Nanobody variants at a strand-and-loop site on a DUF2190 family protein

The starting design was a 117-residue nanobody that lay across a patch of strands and loops on its target, a DUF2190 family protein, using all three complementarity-determining regions (CDRs) and part of its framework. All structures and binding effects described here were predicted by computation, and none was measured.

Target sequence: MKNFIQDGKTIEYKVAETAIKSGDVRVIGDVAGVAVTDGAVDETVVLNVTGVYELAKGTGAITQGQKVYAAADGSGIVATAEDNKAVGCAWEAADAGDTTVLVKLNV

Starting nanobody: EVQLVESGGGLVQPGGSLTLSCAASGFTFSDYIMAWYRQAPGKKRELVAYIFPNDFINYMKSVKGRFTISRDNAKNSVYLQMNSLRAEDTAVYYCAARRLGYRGHYWGQGTLVTVSS

The predicted pose of the binder on its target:
Amino acid sequence: MKNFIQDGKTIEYKVAETAIKSGDVRVIGDVAGVAVTDGAVDETVVLNVTGVYELAKGTGAITQGQKVYAAADGSGIVATAEDNKAVGCAWEAADAGDTTVLVKLNV
Amino acid sequence: EVQLVESGGGLVQPGGSLTLSCAASGFTFSDYIMAWYRQAPGKKRELVAYIFPNDFINYMKSVKGRFTISRDNAKNSVYLQMNSLRAEDTAVYYCAARRLGYRGHYWGQGTLVTVSS
């Protein structure tokens, strides 16, 4: 197939603003990614853009399958749209007292 | 044997400060999410603050800007600096540990913080 490029499981990202650590979430336009490695500002790193990841949860309970967002203030994954950037959907429910939530990326 | 031992609780006046400590043993401390929970009389235990192995930190809204969580992996300890204390901060504070990819929590016995005049 002449127009196939790749499976689309990863994307290259030039680190902007602050250094990135493995497991960190970044959103590139409408694409959410989870960093594979650490990277300094201006380095290019690889983000995973598919799969289910255990990510830091912000405040509030989240129900299974609920659309979730990276909070603009950096406080973790939340269920509130507002000015936050979509990252996917919750793979499982997470209670208000949970520190993490499982997220299926870019769905 | 896993142990989490809280200390630093006590009686303090409103507007005062207190530092809670939690000494951990029996696991690879640097791999764990460390958290503080609190339970006021007649209330459910609630998450106060947590810190990830990669130093990601979050706080509940009512304590943000007043409380600071930190960890010292060399001392296997997590701390909660509590400033500008209010009566509603009165609770038993619990240290908790959880590893990414695993469901179980380890819990300490708790330390009482009383904020009153």

Numbering is sequential along each chain and follows no antibody scheme; residues belong to the nanobody unless assigned to the target. CDR2 lay over target Ala56, Lys57, Gly74 and Ser75, while CDR3 met target Glu54 and Glu92. Ile33, Leu47, Tyr50 and Phe52 gathered around target Thr99, and framework Tyr37 hydrogen-bonded to the backbone of target Gly97. Each candidate was compared with its parent, the best design at that point.

The first candidate carried Leu100Met in CDR3, where leucine had packed against target Glu54. Introduced into the parent, the mutation boosted predicted binding and was kept. Methionine touched both Glu54 and Thr100 of the target, probably because its unbranched, flexible chain could reach farther.

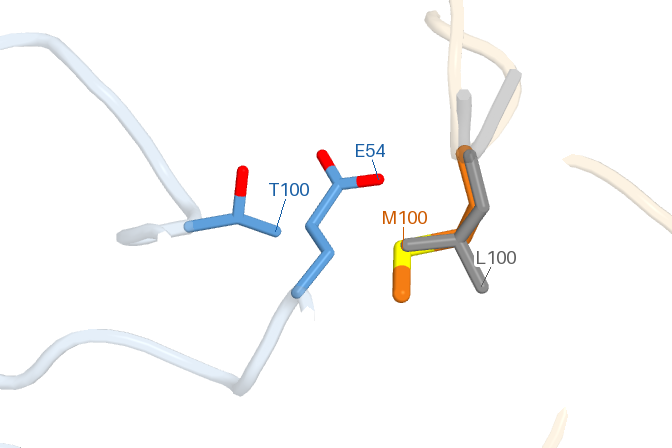
Leu100Met beside target Glu54 and Thr100, with the old side chain in gray, the new one in orange and target residues in blue. These views use one predicted model apiece and draw its polar contacts as dashes; the text counts only contacts that most of the models share.

Ile33Tyr replaced a CDR1 side chain that rested on target Thr99. This candidate was predicted to be a far weaker binder than its parent. It could not be placed on the target with confidence, suggesting that the ring was too large for the space.

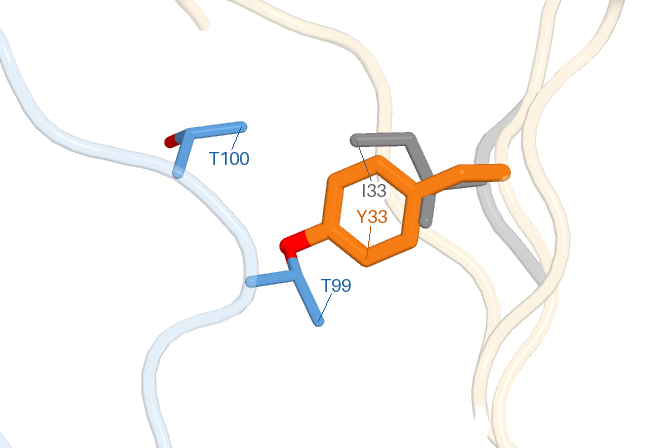
Ile33Tyr laid onto the parent's pose, with target Thr99 and Thr100.

Met100Tyr exchanged the methionine spanning target Glu54 and Thr100 for an aromatic residue. Modelled target engagement was comparable to the parent's, and methionine stayed. Tyrosine contacted only target Glu54, so the position appeared to accept a ring without profiting from it.

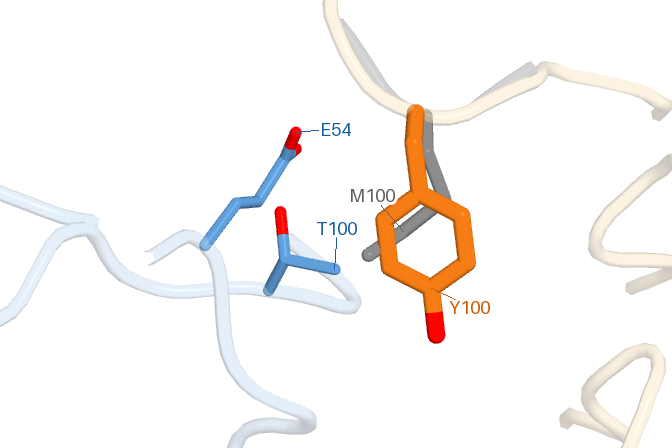
Met100Tyr with target Glu54 and Thr100.

Tyr59His altered a CDR2 residue that only grazed target Thr59. For predicted binding the mutation was neutral, and it was not retained. Histidine made no lasting target contact, and Phe52 no longer rested on target Thr99. The tyrosine had probably contributed little.

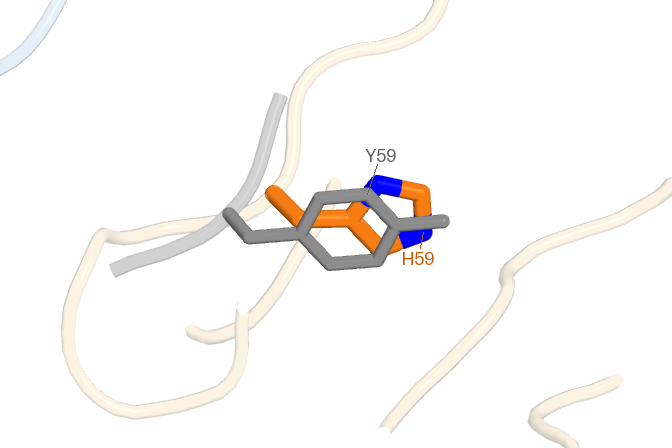
Tyr59His, with no target residue near enough to be drawn.

Ile33Thr put a smaller, polar residue in place of the isoleucine on target Thr99. Predicted binding suffered, and isoleucine was kept. Threonine scarcely reached target Thr99, which suggested that the position needed enough nonpolar bulk to close the gap.

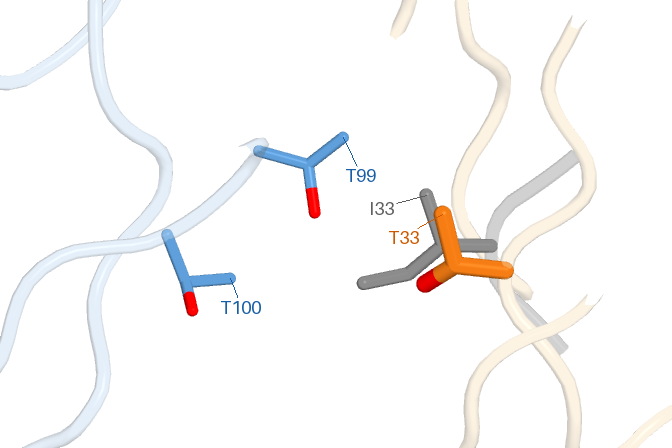
Ile33Thr with target Thr99 and Thr100.

The next candidate combined Ile33Phe, at the same contact with target Thr99, and Arg103Lys, at a CDR3 salt bridge to target Glu92. Together they severely impaired predicted binding and were dropped. No reliable binding pose emerged. Crowding by the ring would agree with the Ile33Tyr result, although this candidate did not separate the two mutations.

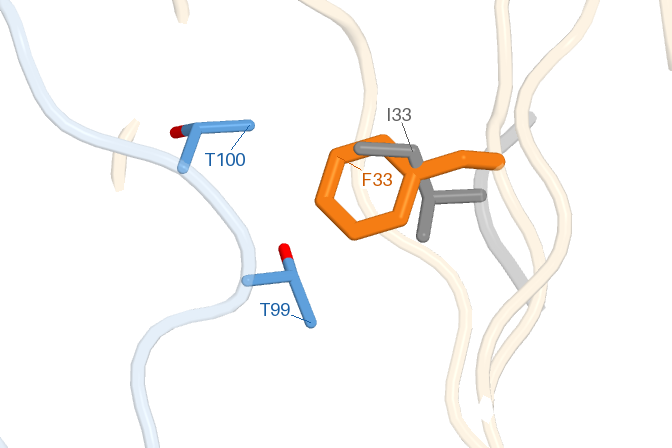
Ile33Phe with target Thr99 and Thr100.

Arg98His was paired with the reversion Met100Leu in CDR3. Arginine had formed a salt bridge with target Glu54 and a hydrogen bond with target Thr100, and methionine had packed against both. The candidate was predicted to bind about as well as the parent, which stayed in place. Histidine hydrogen-bonded to target Glu54 and leucine leaned on that residue alone, while Ile33 and Phe52 lost their packing against target Thr99. The mutations may each have mattered little or may have offset one another.

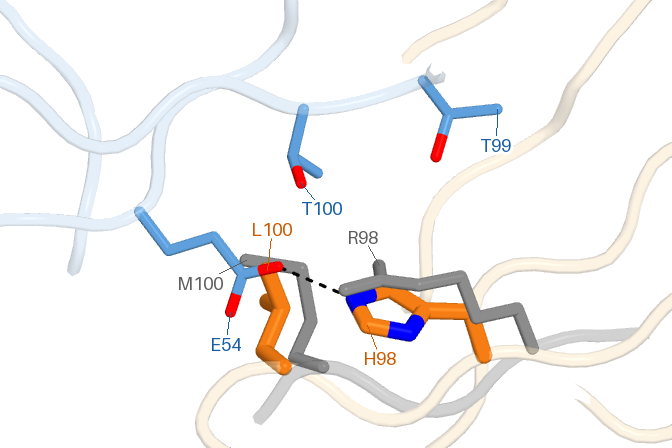
Arg98His and Met100Leu with target Glu54, Thr99 and Thr100.

Tyr59Leu placed an aliphatic residue where tyrosine had brushed target Thr59. Computed engagement was essentially unchanged, and the mutation was set aside. Like histidine, leucine found no stable partner, and the contact between Phe52 and target Thr99 lapsed. Position 59 again appeared peripheral.

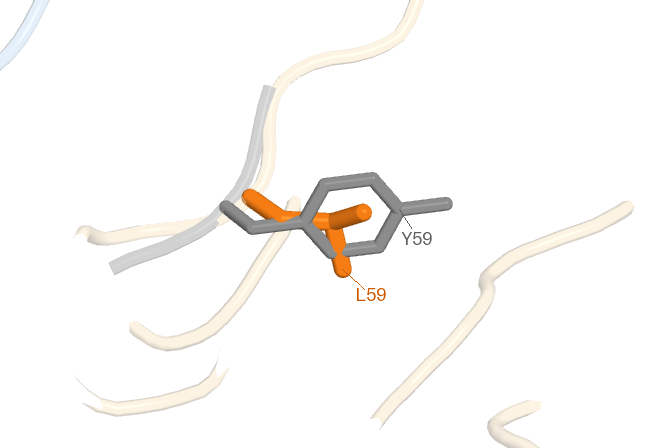
Tyr59Leu, with no target residue close enough to show.

Asn58Gln and Met100Val were introduced together. In CDR2, Asn58 had packed against target Ser75 and hydrogen-bonded to its backbone, while Met100 had touched target Glu54 and Thr100. The pair was highly detrimental to predicted binding and was discarded. The complex was too uncertain for contacts to be assigned. A longer amide may have missed the backbone, or the short, branched valine may have fitted poorly.

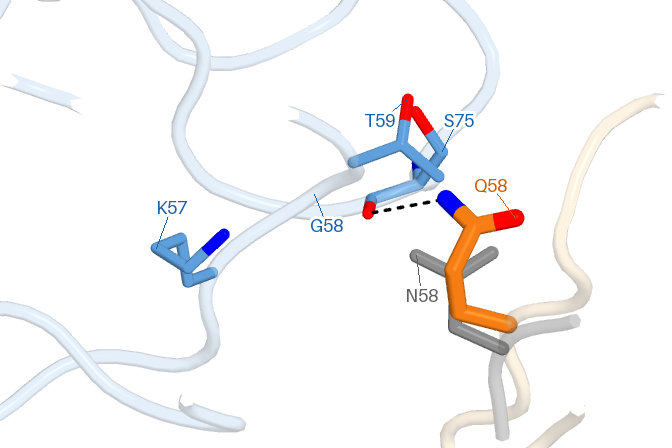
Asn58Gln with target Lys57, Gly58, Thr59 and Ser75.

Phe52Leu was combined with Arg103Lys. The CDR2 phenylalanine had lain against target Ala56, Thr99 and Thr100, and the arginine had paired with target Glu92. Predicted binding improved, and both mutations were carried forward. Leucine touched only target Ala56, and lysine preserved the salt bridge. New hydrogen bonds ran from Tyr50 to the backbone of target Thr99, from Asn58 to that of target Lys57, and from Arg98 to target Thr99. A smaller residue at 52 may have let its neighbours settle closer, but neither mutation was tested alone.

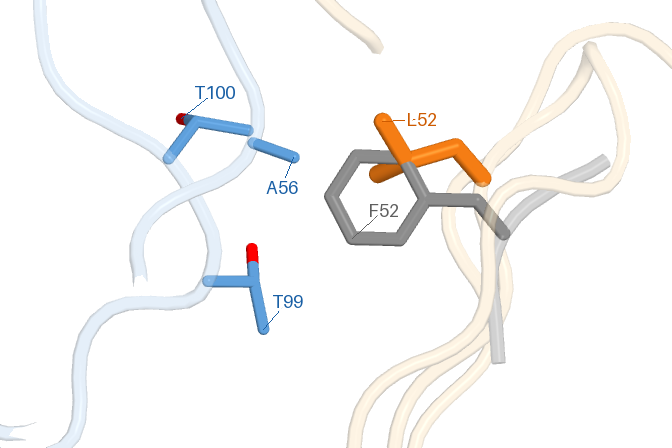
Phe52Leu with target Ala56, Thr99 and Thr100.

Asn58Leu and Gly101Tyr changed two hydrogen-bonding residues. Asn58 had bonded to the target backbone at Lys57 and Ser75, and the backbone of CDR3 Gly101 to target Glu54. Placed in the parent, the mutations sharply weakened predicted binding and were rejected. No dependable pose was obtained. Leucine cannot reproduce the amide's bonds, and tyrosine adds bulk where there was no side chain, so either could have been responsible.

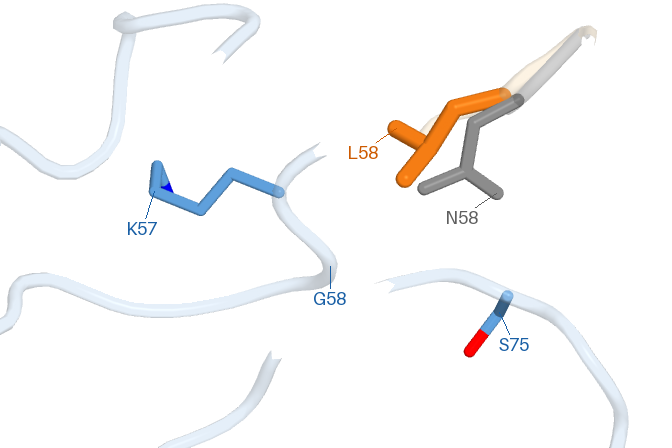
Asn58Leu overlaid on the parent's pose, with target Lys57, Gly58 and Ser75.

Phe56Tyr added a hydroxyl to the CDR2 ring that sat against target Ala56 and Ser75. The candidate was computed to be much the weaker binder, and phenylalanine remained. Tyrosine still touched target Ala56 and hydrogen-bonded to the target backbone at Gly74, Ser75 and Gly76, but Asn58 lost its bond to target Lys57. The contacts did not readily explain so large a loss; perhaps the new bonds failed to repay the cost of stripping water from the hydroxyl.

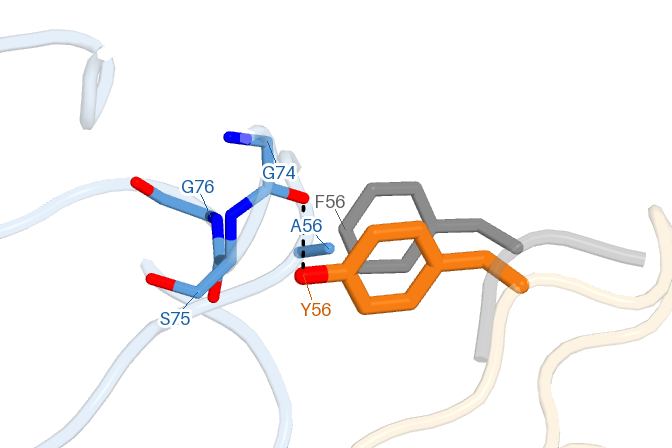
Phe56Tyr with target Ala56, Gly74, Ser75 and Gly76.

Ala35Gly removed a CDR1 methyl group that lightly touched target Thr99. Modelled engagement was greatly reduced, so alanine was retained. Glycine had no persistent target contact, Leu47 came off target Gly97, and Asn58 lost its bond to target Lys57. The methyl may have supported neighbouring side chains or steadied the backbone, which glycine makes more flexible.

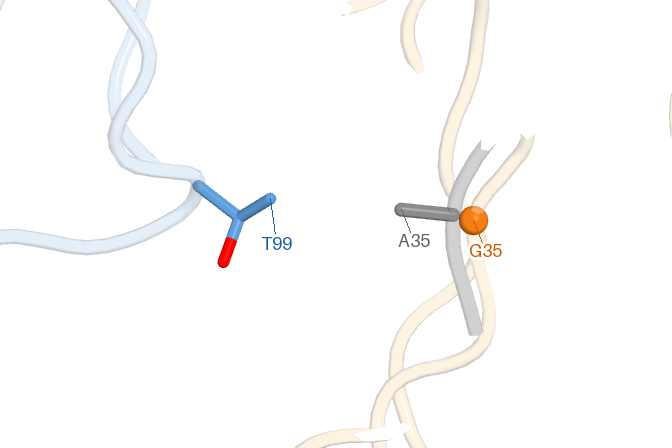
Ala35Gly with target Thr99.

Leu52Ile moved the branch point of the side chain resting on target Ala56. The mutation was detrimental to predicted binding and was not kept. Isoleucine maintained that contact, but the bond from Asn58 to target Lys57 disappeared. Branching nearer the backbone may have made for a poorer fit.

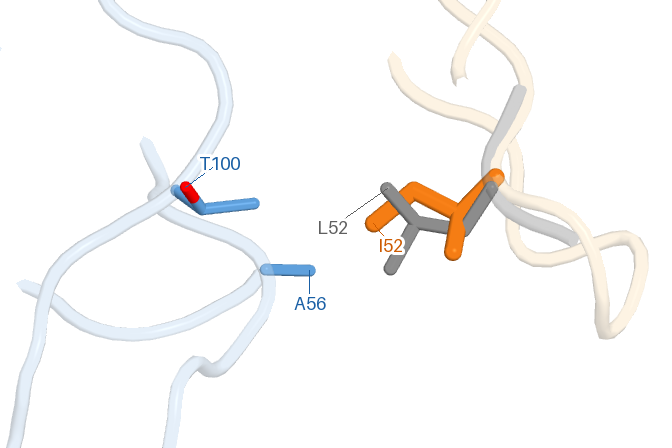
Leu52Ile with target Ala56 and Thr100.

Tyr50Trp was paired with Gly101Ala. The CDR2 tyrosine had packed against target Ala56 and Thr99 and bonded to the target backbone at Lys57 and Thr99, while Gly101 had bonded to target Glu54. Predicted binding suffered, and the parent was retained. The nanobody shifted, with tryptophan keeping the bond to target Lys57 and covering target Gly58, Thr59 and Thr99, and alanine keeping the bond to target Glu54. Ile33 and Met100 gained packing and Phe56 traded target Ala56 for Asp73, but Asn58 lost its bond to target Lys57 and its packing against target Ser75. The larger ring may have displaced CDR2, though a cost from alanine could not be excluded.

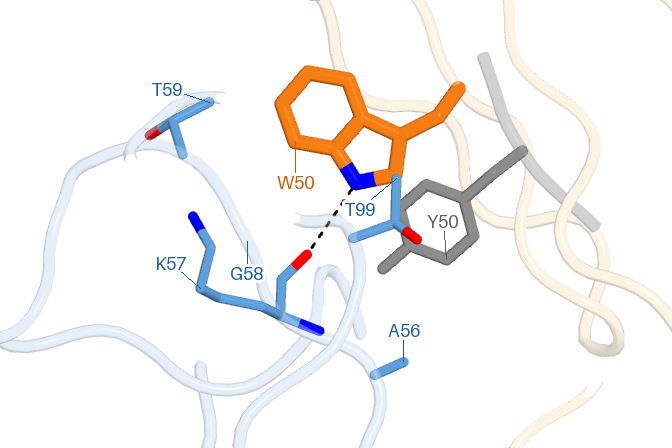
Tyr50Trp with target Ala56, Lys57, Gly58, Thr59 and Thr99.

Arg98His was then made alone, replacing an arginine that formed a salt bridge with target Glu54 and hydrogen bonds with target Thr99 and Thr100. In this parent, the mutation boosted predicted binding and was kept. Histidine both packed against target Glu54 and hydrogen-bonded to it, and the pose shifted. Tyr50 and Asn54 gained bonds to the target backbone at Gly58 and Gly74, respectively, and Phe56 moved from target Ala56 to Asp73. The bonds from Tyr50 to target Thr99 and from Asn58 to target Lys57 were lost, so neither appeared essential. The compact ring may have allowed better seating. Its earlier neutral result had come with different residues at 52, 100 and 103, suggesting that context mattered.

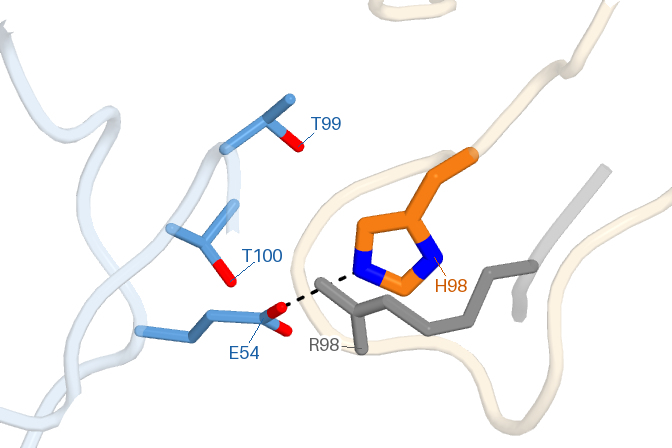
Arg98His with target Glu54, Thr99 and Thr100.

Leu52Thr and Met100Asn introduced smaller, polar residues where leucine had touched target Ala56 and methionine had spread over target Glu54, Leu55, Ala56 and Thr100. The candidate was predicted to bind far more weakly than the parent and was discarded. Its placement on the target was unresolved. Lost nonpolar packing at either or both positions was a plausible cause.

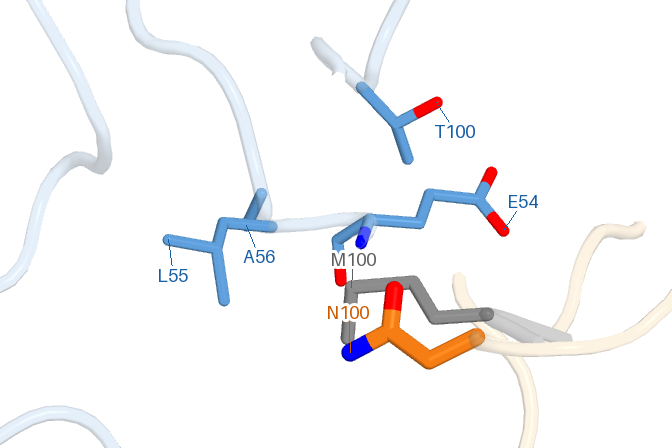
Met100Asn laid onto the parent's pose, with target Glu54, Leu55, Ala56 and Thr100.

The best design overall carried Phe52Leu, Arg98His, Leu100Met and Arg103Lys. Its interface was modelled with confidence, and it was predicted to bind far better than the starting design.

Final nanobody: EVQLVESGGGLVQPGGSLTLSCAASGFTFSDYIMAWYRQAPGKKRELVAYILPNDFINYMKSVKGRFTISRDNAKNSVYLQMNSLRAEDTAVYYCAAHRMGYKGHYWGQGTLVTVSS

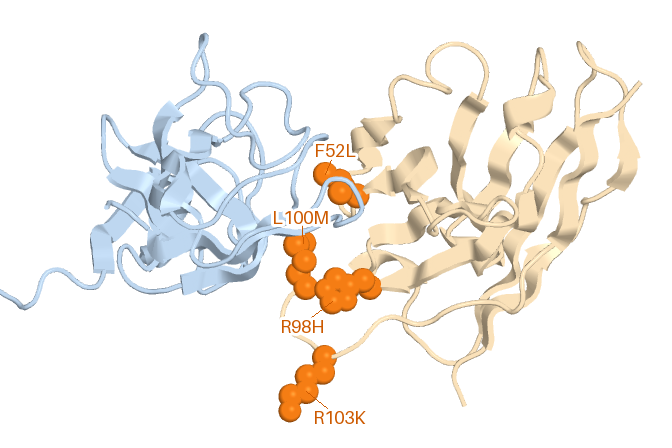
The whole final complex, with the target in pale blue, the nanobody in pale orange and side chains that differ from the start as orange spheres.

The predictions favored closely fitted nonpolar side chains at the centre of this site: Ile33 and Leu47 on target Thr99, Leu52 on target Ala56, and a flexible Met100 across target Glu54 to Ala56 and Thr100. Phe56 covered the target loop from Asp73 to Ser75, and Ala35 seemed to give indirect support. Polar contacts went mainly to the target backbone, from Tyr37 to Gly97, Tyr50 to Lys57 through Thr59, Asn54 to Gly74, and Asn58 to Ser75. Target Glu54 was best met by a compact hydrogen-bonding histidine at 98 and the backbone of Gly101, and the final interface had no salt bridge.

Position 59 tolerated both substitutions tried. The predictions disfavored a ring or a small polar residue at 33, glycine at 35, isoleucine at 52 and an added hydroxyl at 56. Evidence from paired mutations alone also cautioned against enlarging Tyr50 or Gly101, replacing Asn58, or putting threonine at 52 or valine or asparagine at 100. Overall, they favored side chains of well-matched size and shape over those that merely added contacts.